# Fitting a nanobody to a CENP-V/GFA domain

A surface that mixes aromatic rings with charged side chains and exposed backbone makes competing demands on a binder. The rings offer nonpolar packing, but any polar group covered along the way gives up its water and needs a new partner. That is the problem posed by this site on a CENP-V/GFA domain-containing protein from Pseudomonadota.

The target: MLKGACLCGAVAWTLRDVPDSATACNCTACRRYGALWAYGHENEDISITGETEPYIRGEGLSFNFCKTCGCVAFWRGLQVNQEGRRRMAVNLRLTEPGPISSLPIDHFDGLEKWEDLPRDGRCIQDIWF

The starting binder, a 122-residue nanobody: QVQLQESGGGLVQAGGSLRLSCAASGNIDSDDLMGWYRQAPGKEREFVAGIFWVGYAKYADSVKGRFTISRDNAKNTVYLQMNSLKPEDTAVYYCAVRDIFRFGRRGRKSYWGQGTQVTVSS

This is the structural model for those sequences.
Amino acid sequence: MLKGACLCGAVAWTLRDVPDSATACNCTACRRYGALWAYGHENEDISITGETEPYIRGEGLSFNFCKTCGCVAFWRGLQVNQEGRRRMAVNLRLTEPGPISSLPIDHFDGLEKWEDLPRDGRCIQDIWF
Amino acid sequence: QVQLQESGGGLVQAGGSLRLSCAASGNIDSDDLMGWYRQAPGKEREFVAGIFWVGYAKYADSVKGRFTISRDNAKNTVYLQMNSLKPEDTAVYYCAVRDIFRFGRRGRKSYWGQGTQVTVSS
Repeated sequence: MLKGACLCGAVAWTLRDVPDSATACNCTACRRYGALWAYGHENEDISITGETEPYIRGEGLSFNFCKTCGCVAFWRGLQVNQEGRRRMAVNLRLTEPGPISSLPIDHFDGLEKWEDLPRDGRCIQDIWF
Repeated sequence: QVQLQESGGGLVQAGGSLRLSCAASGNIDSDDLMGWYRQAPGKEREFVAGIFWVGYAKYADSVKGRFTISRDNAKNTVYLQMNSLKPEDTAVYYCAVRDIFRFGRRGRKSYWGQGTQVTVSS
């Protein structure tokens, strides 16, 4: 189980399993937030505590941040899928660095190609710490 | 295992329209993106449009306003309506089903069709 919290502690998340990689997306929103994503479903892999403010700029998802300290804690799908499950991702920047420092990075081109760019052999520690 | 069958390609005059279809068979995760990529001779494959089961669609900037993607969930089929076609739209169009969200698993799964040729003459 992996845990993350915003800077002030008011918003927290849990992720059932440590992921095998982190996603860095280059789209206009994700690059500005500087987020590292790990994916799951609401109330299965991921649980949230604390109150957030949603920012919605499209039809697919909301970016949810702490009103007090401004941390972007997760994104949340605006609709459920065919099985009634809701897509989410937690921002790995909100966890302690130790558990994630060796994870490889998937560089997702969400801006143009909508696919992974080749991995460059570096892990989170090499680029973000 | 997923199999993808494209149809609807062909030759059309500039300004014309085509409608592509892609029927998918096998087990498709409703969190997967279904969509279209294209590749012109001598160029890298590029994203055209994609749609999720929930109806959320994404478009490449070069096709916004001209192309519309839609999905029939009962048939696991996606459609690409291509209007106001230009010679630069000439390419092989590939249907894809892609796990762009890595729900707890290694690697992203991608399934690709064989492609259908679209040729836009000036």

All structures and effects on binding here come from computer prediction, with no laboratory test behind them. Residues are numbered sequentially along each chain, without an antibody numbering scheme. Each mutant is built on and compared with the parent sequence, the best design up to that point.

## The aromatic patches and their charged rim

The predicted effect of R102→T on binding is negative. In the binder's CDR3 loop, R102 packs against target D106 and forms a salt bridge with it, though it also sits near the positive charge of target R119. Threonine only grazes target Y39 and R87. Losing the bridge probably costs more than easing the repulsion saves, and arginine stays.

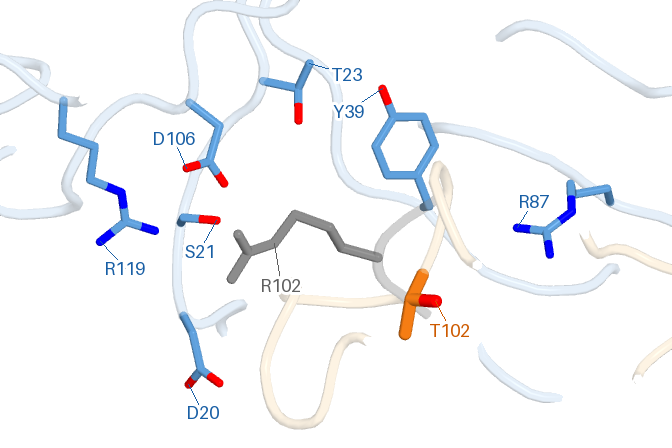
R102→T near target D106, R119, Y39 and R87, with the old side chain gray, the new one orange and target residues blue. Each close-up shows one of several predicted models, with close polar atoms joined by dashes; some don't hold up in repeat predictions, and the text doesn't count them.

If F52→L is introduced into CDR2, binding is expected to weaken. The phenylalanine rests against target W114, while leucine loses that contact and just brushes target R87. Both are hydrophobic, so the difference may lie in how each shape fits beside the tryptophan. The parent sequence is unchanged.

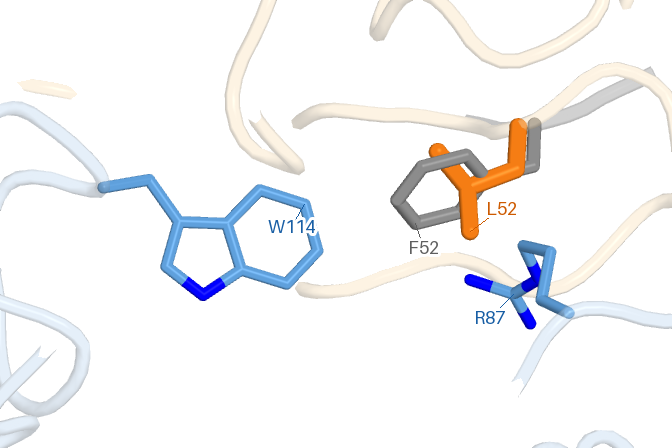
F52→L with target R87 and W114.

Changing F101→H gives a looser predicted hold. This CDR3 phenylalanine packs against target Y39, W75 and R87. Histidine keeps the latter two and adds a hydrogen bond to R87, but loses Y39. The pocket seems to suit a larger, nonpolar ring, and phenylalanine remains.

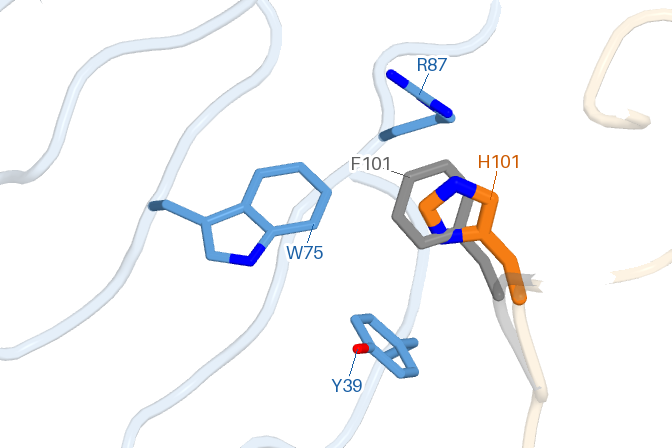
F101→H among target Y39, W75 and R87.

Y56→N/F101→I/R105→Y/R106→N likely makes a far poorer binder than the parent sequence. The model cannot place this mutant reliably, so only the old contacts are informative. Binder Y56 lay against target E59 and G60, F101 occupied the aromatic pocket, and R106 bonded through its backbone to target D20, which R105 skimmed. No single mutation can be blamed, and none is kept.

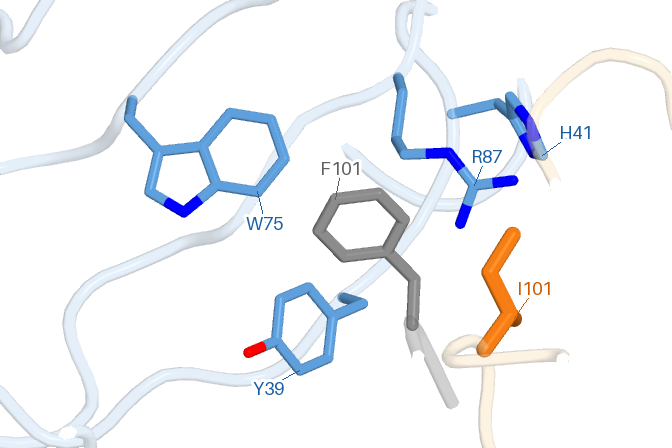
F101→I, one of this mutant's changes, with target Y39, H41, W75 and R87.

## CDR1 and the surroundings of target W114

The computed effect of I28→V/S30→D/K58→R/R98→F is positive. Position 28 in CDR1 makes no lasting contact either way. Nearby, D30 keeps serine's hydrogen bond to the backbone of target Q82, drops the one to E83 and adds packing against N81. In CDR2, R58 lies on target W114 as lysine did, and also bonds to the backbone of G110 and L111, a job suited to arginine's broad, donor-rich tip. In CDR3, F98 gives up a salt bridge to target E115 and a bond to the W114 backbone, packing against E115 instead.

The whole binder shifts, and its D31 gains a salt bridge with target R87. The credit cannot be divided among these mutations, which together form the new parent sequence.

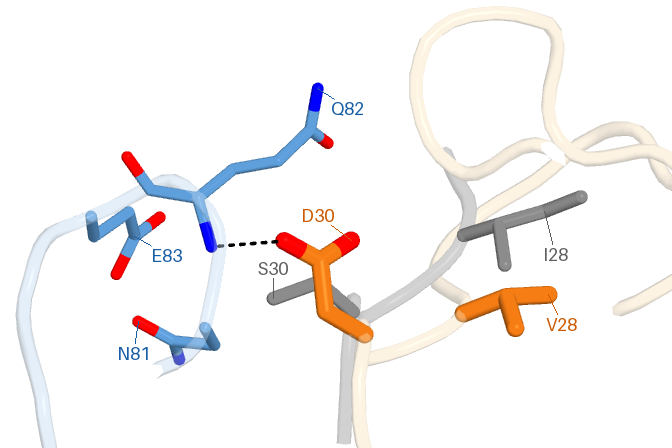
S30→D and I28→V, with target N81, Q82 and E83.

With G50→Y/R58→P/F101→D/R105→Y, binding is predicted to weaken sharply, and no dependable pose emerges. Proline cannot make the binder's R58 side-chain bonds, aspartate puts a charge where F101 met aromatic rings, and tyrosines replace residues that only skirted the target. Any of these could contribute, and the set is discarded.

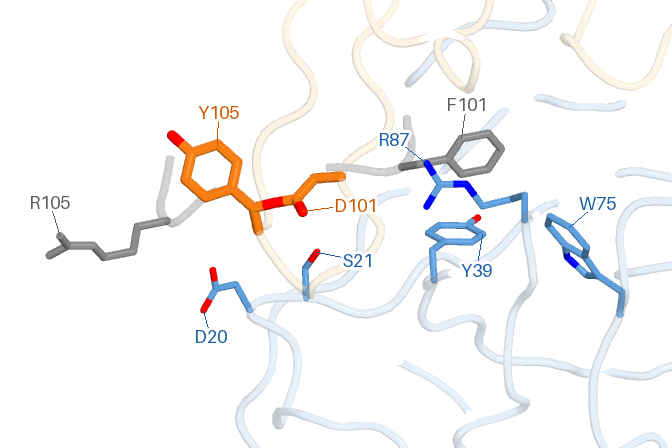
R105→Y and F101→D laid onto the parent's pose, near target D20, S21, Y39, W75 and R87.

## CDR3 along the target's strands

Changing F103→H gives a tighter predicted hold. The phenylalanine packs against target P19, D20, S21 and Y39 but cannot hydrogen-bond through its ring. Histidine still packs against P19 and Y39, adds A38, and bonds to the S21 side chain and the backbones of S21 and Y39. A flat ring with polar nitrogens appears well matched to this exposed backbone. H103 joins the parent sequence.

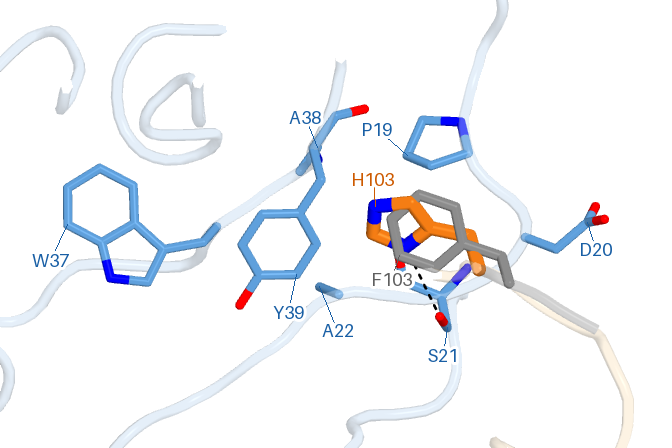
F103→H beside target P19, S21, A38 and Y39.

R108→K is likely a much poorer binder, despite keeping its charge. Arginine hydrogen-bonds to target T23 and forms salt bridges with D106 and D116. Lysine still reaches T23 and touches D106, but makes neither bridge, plausibly because its compact tip cannot span these partners. Binder W53 also loses packing against target G77, Q79 and R87. Arginine is retained.

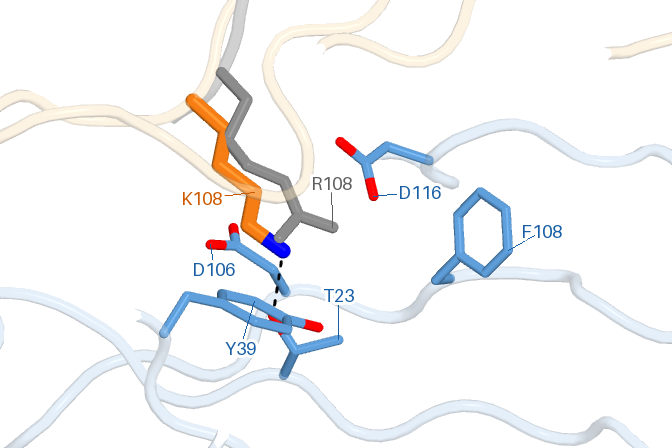
R108→K with target T23, D106 and D116.

The modelled effect of G104→K on binding is negative. The glycine's backbone hydrogen-bonds to target R119, whereas lysine loses this bond and makes only glancing contact with target D20. Neighboring H103 also loses its bond to the target's S21 backbone. The loop may depend on glycine's flexibility, and G104 stays.

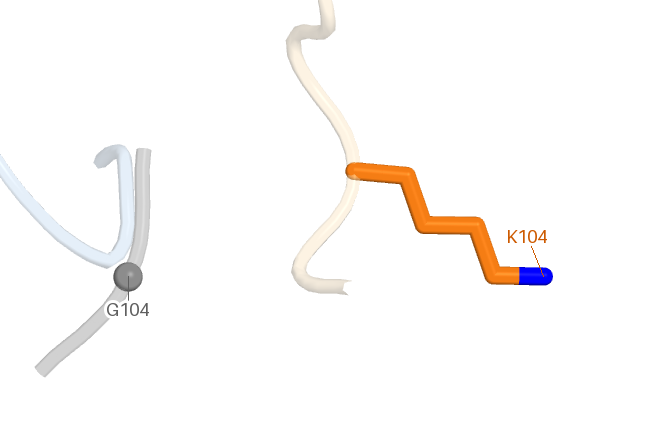
G104→K, with the old binder laid onto the new pose and no target residue close enough to draw.

## The CDR2 face

If Y56→L is introduced, binding is expected to weaken. Tyrosine covers target G60 and L61, while leucine sits against E59 and G60. Binder W53 loses its bond to the target's G60 backbone and its packing against G77 and Q79, suggesting that the tyrosine helps seat the whole loop. The mutation is dropped.

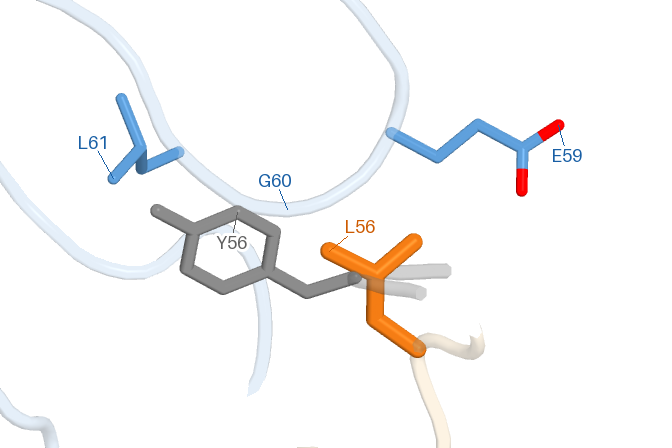
Y56→L beside target E59, G60 and L61.

Changing R58→Y loosens the predicted hold. Both side chains pack against target W114, so the local contacts do not explain the result. Elsewhere, binder W53 loses its bond to the target's G60 backbone and its contact with G77, while D30 stops packing against target Q82. The parent sequence keeps arginine.

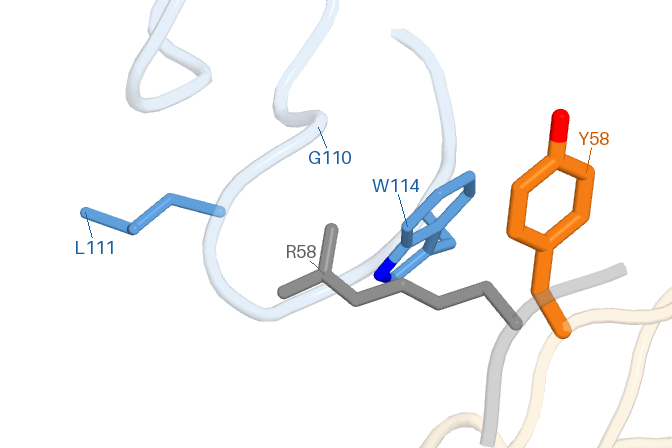
R58→Y with target G110, L111 and W114.

F52→V likely makes a better binder than the parent sequence. Valine preserves the contact with target W114, and binder Y56 now reaches that ring too. A short, branched side chain may leave room for the tyrosine while staying in touch itself. Leucine lost the contact, albeit in an earlier parent, so shrinking the residue is not the whole story. V52 is carried forward.

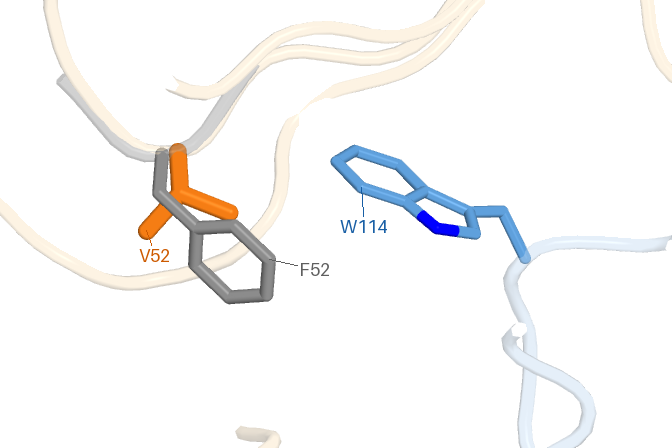
F52→V against target W114.

## Around target F108 and R87

The predicted effect of I100→G is strongly negative. This CDR3 isoleucine packs against target F108, while glycine leaves that ring and hardly reaches target Y39. Binder Y56 also loses target W114, and H103 loses target P19. Removing the side chain probably both opens a gap and loosens the loop. Isoleucine stays.

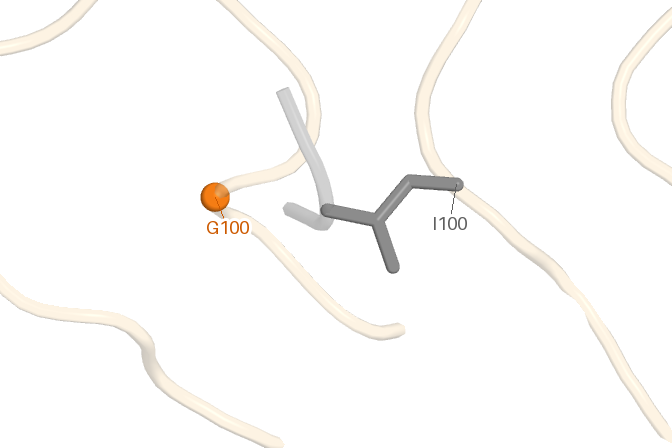
I100→G, with the old binder laid onto the new pose and no target residue near enough to show.

With V52→F/R58→N/F101→R/G104→D, binding is expected to weaken greatly. Binder F52 moves from target W114 to Y39 and W75, which position 101 abandons as its arginine forms a salt bridge with target D45. N58 keeps target W114 but loses the backbone bonds to G110 and L111, while D104 preserves the bond to target R119. The new bridge does not appear to offset the combined disruption, and the mutant is set aside.

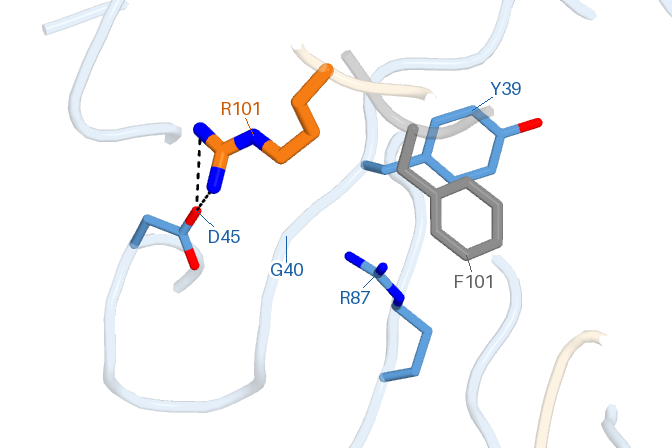
F101→R near target Y39, G40, D45 and R87, with the old binder laid onto the new pose.

Changing D31→N gives a far looser predicted hold, with no trustworthy pose. This CDR1 aspartate forms a salt bridge with target R87. Asparagine is nearly the same shape but neutral, which points to the charge itself as important. D31 remains.

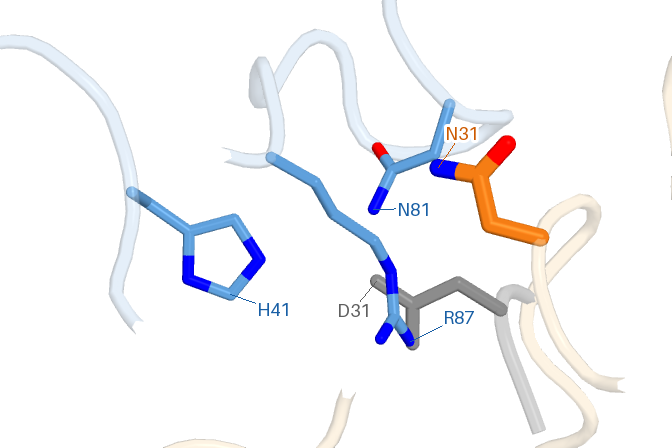
D31→N with target H41, N81 and R87.

## Small and nonpolar residues across the loops

L33→N/I51→S/G55→A/G107→R likely binds far more poorly than the parent sequence. In CDR1, N33 keeps leucine's contact with target W114 but loses F108. Position 51 remains marginal to the interface. A55 loses glycine's backbone bond to target G60, and R107 brings a positive charge close to target R119. The pose shifts and binder W53 sheds contacts. With several plausible causes and none isolated, the whole set is dropped.

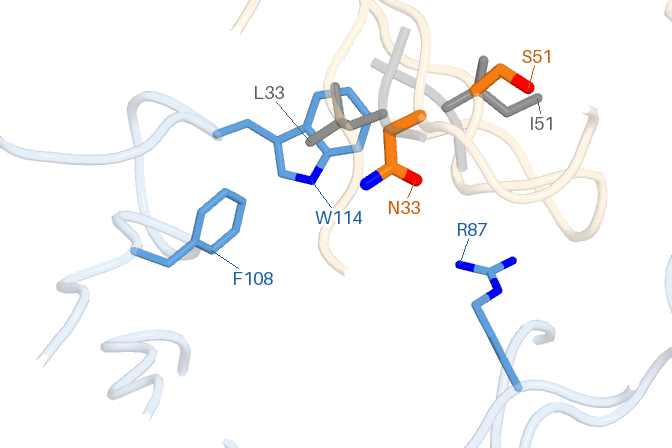
L33→N and I51→S, with target R87, F108 and W114.

The computed effect of V54→D/G55→A/I100→Y/R106→I is strongly negative, and the model settles on no reliable pose. Aspartate replaces a valine near the acidic target E59, alanine replaces the glycine bonded to target G60, and a bulkier tyrosine replaces the isoleucine against target F108. Binder R106 had only skimmed target R119. Repulsion and crowding are possible but unproven causes, and the parent sequence stands.

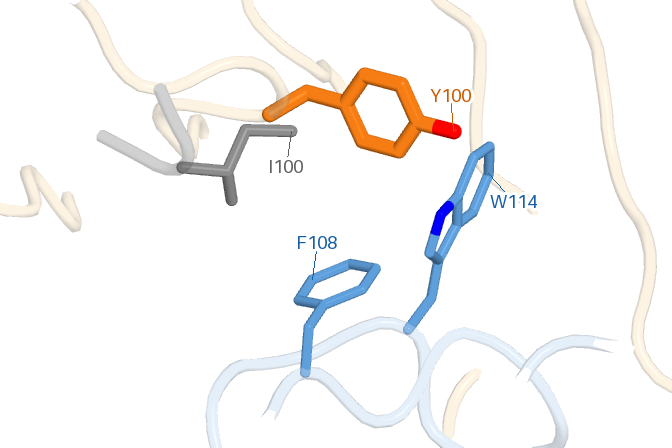
I100→Y with target F108 and W114.

## What this target wants

The best design carries I28→V/S30→D/F52→V/K58→R/R98→F/F103→H. It is predicted to bind far better than the starting nanobody, with a confidently modelled interface.

Its sequence: QVQLQESGGGLVQAGGSLRLSCAASGNVDDDDLMGWYRQAPGKEREFVAGIVWVGYARYADSVKGRFTISRDNAKNTVYLQMNSLKPEDTAVYYCAVFDIFRHGRRGRKSYWGQGTQVTVSS

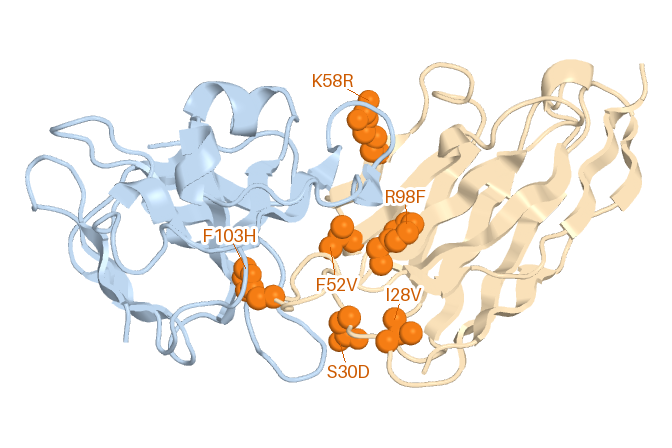
The final complex, with the target pale blue, the binder pale orange and side chains that differ from the start as orange spheres.

The predictions favor nonpolar cover for the target's aromatic rings. Binder L33 and I100 meet target F108, and F101 packs among target Y39, W75 and R87. Target W114 is surrounded by the binder's L33, V52, Y56, R58 and framework F47. Binder W53 spreads across target G60, W75, G77, Q79 and R87, although it is never mutated on its own or with others.

Around that core, the models favor precisely placed polar groups on the binder: aspartate at 31 for target R87, arginine at 108 by target D106 and D116, and histidine at 103 for target S21 and the nearby backbone. Glycines at 55 and 104 accompany backbone bonds to target G60 and R119, though only 104 is tested alone.

The predictions disfavor removing the binder's side chain at 100, putting a polar ring at 101, or using threonine at 102, leucine at 52 or 56, or tyrosine at 58. Above all, they warn against assuming that similar residues are interchangeable: D31→N and R108→K look conservative, yet each carries a large predicted cost.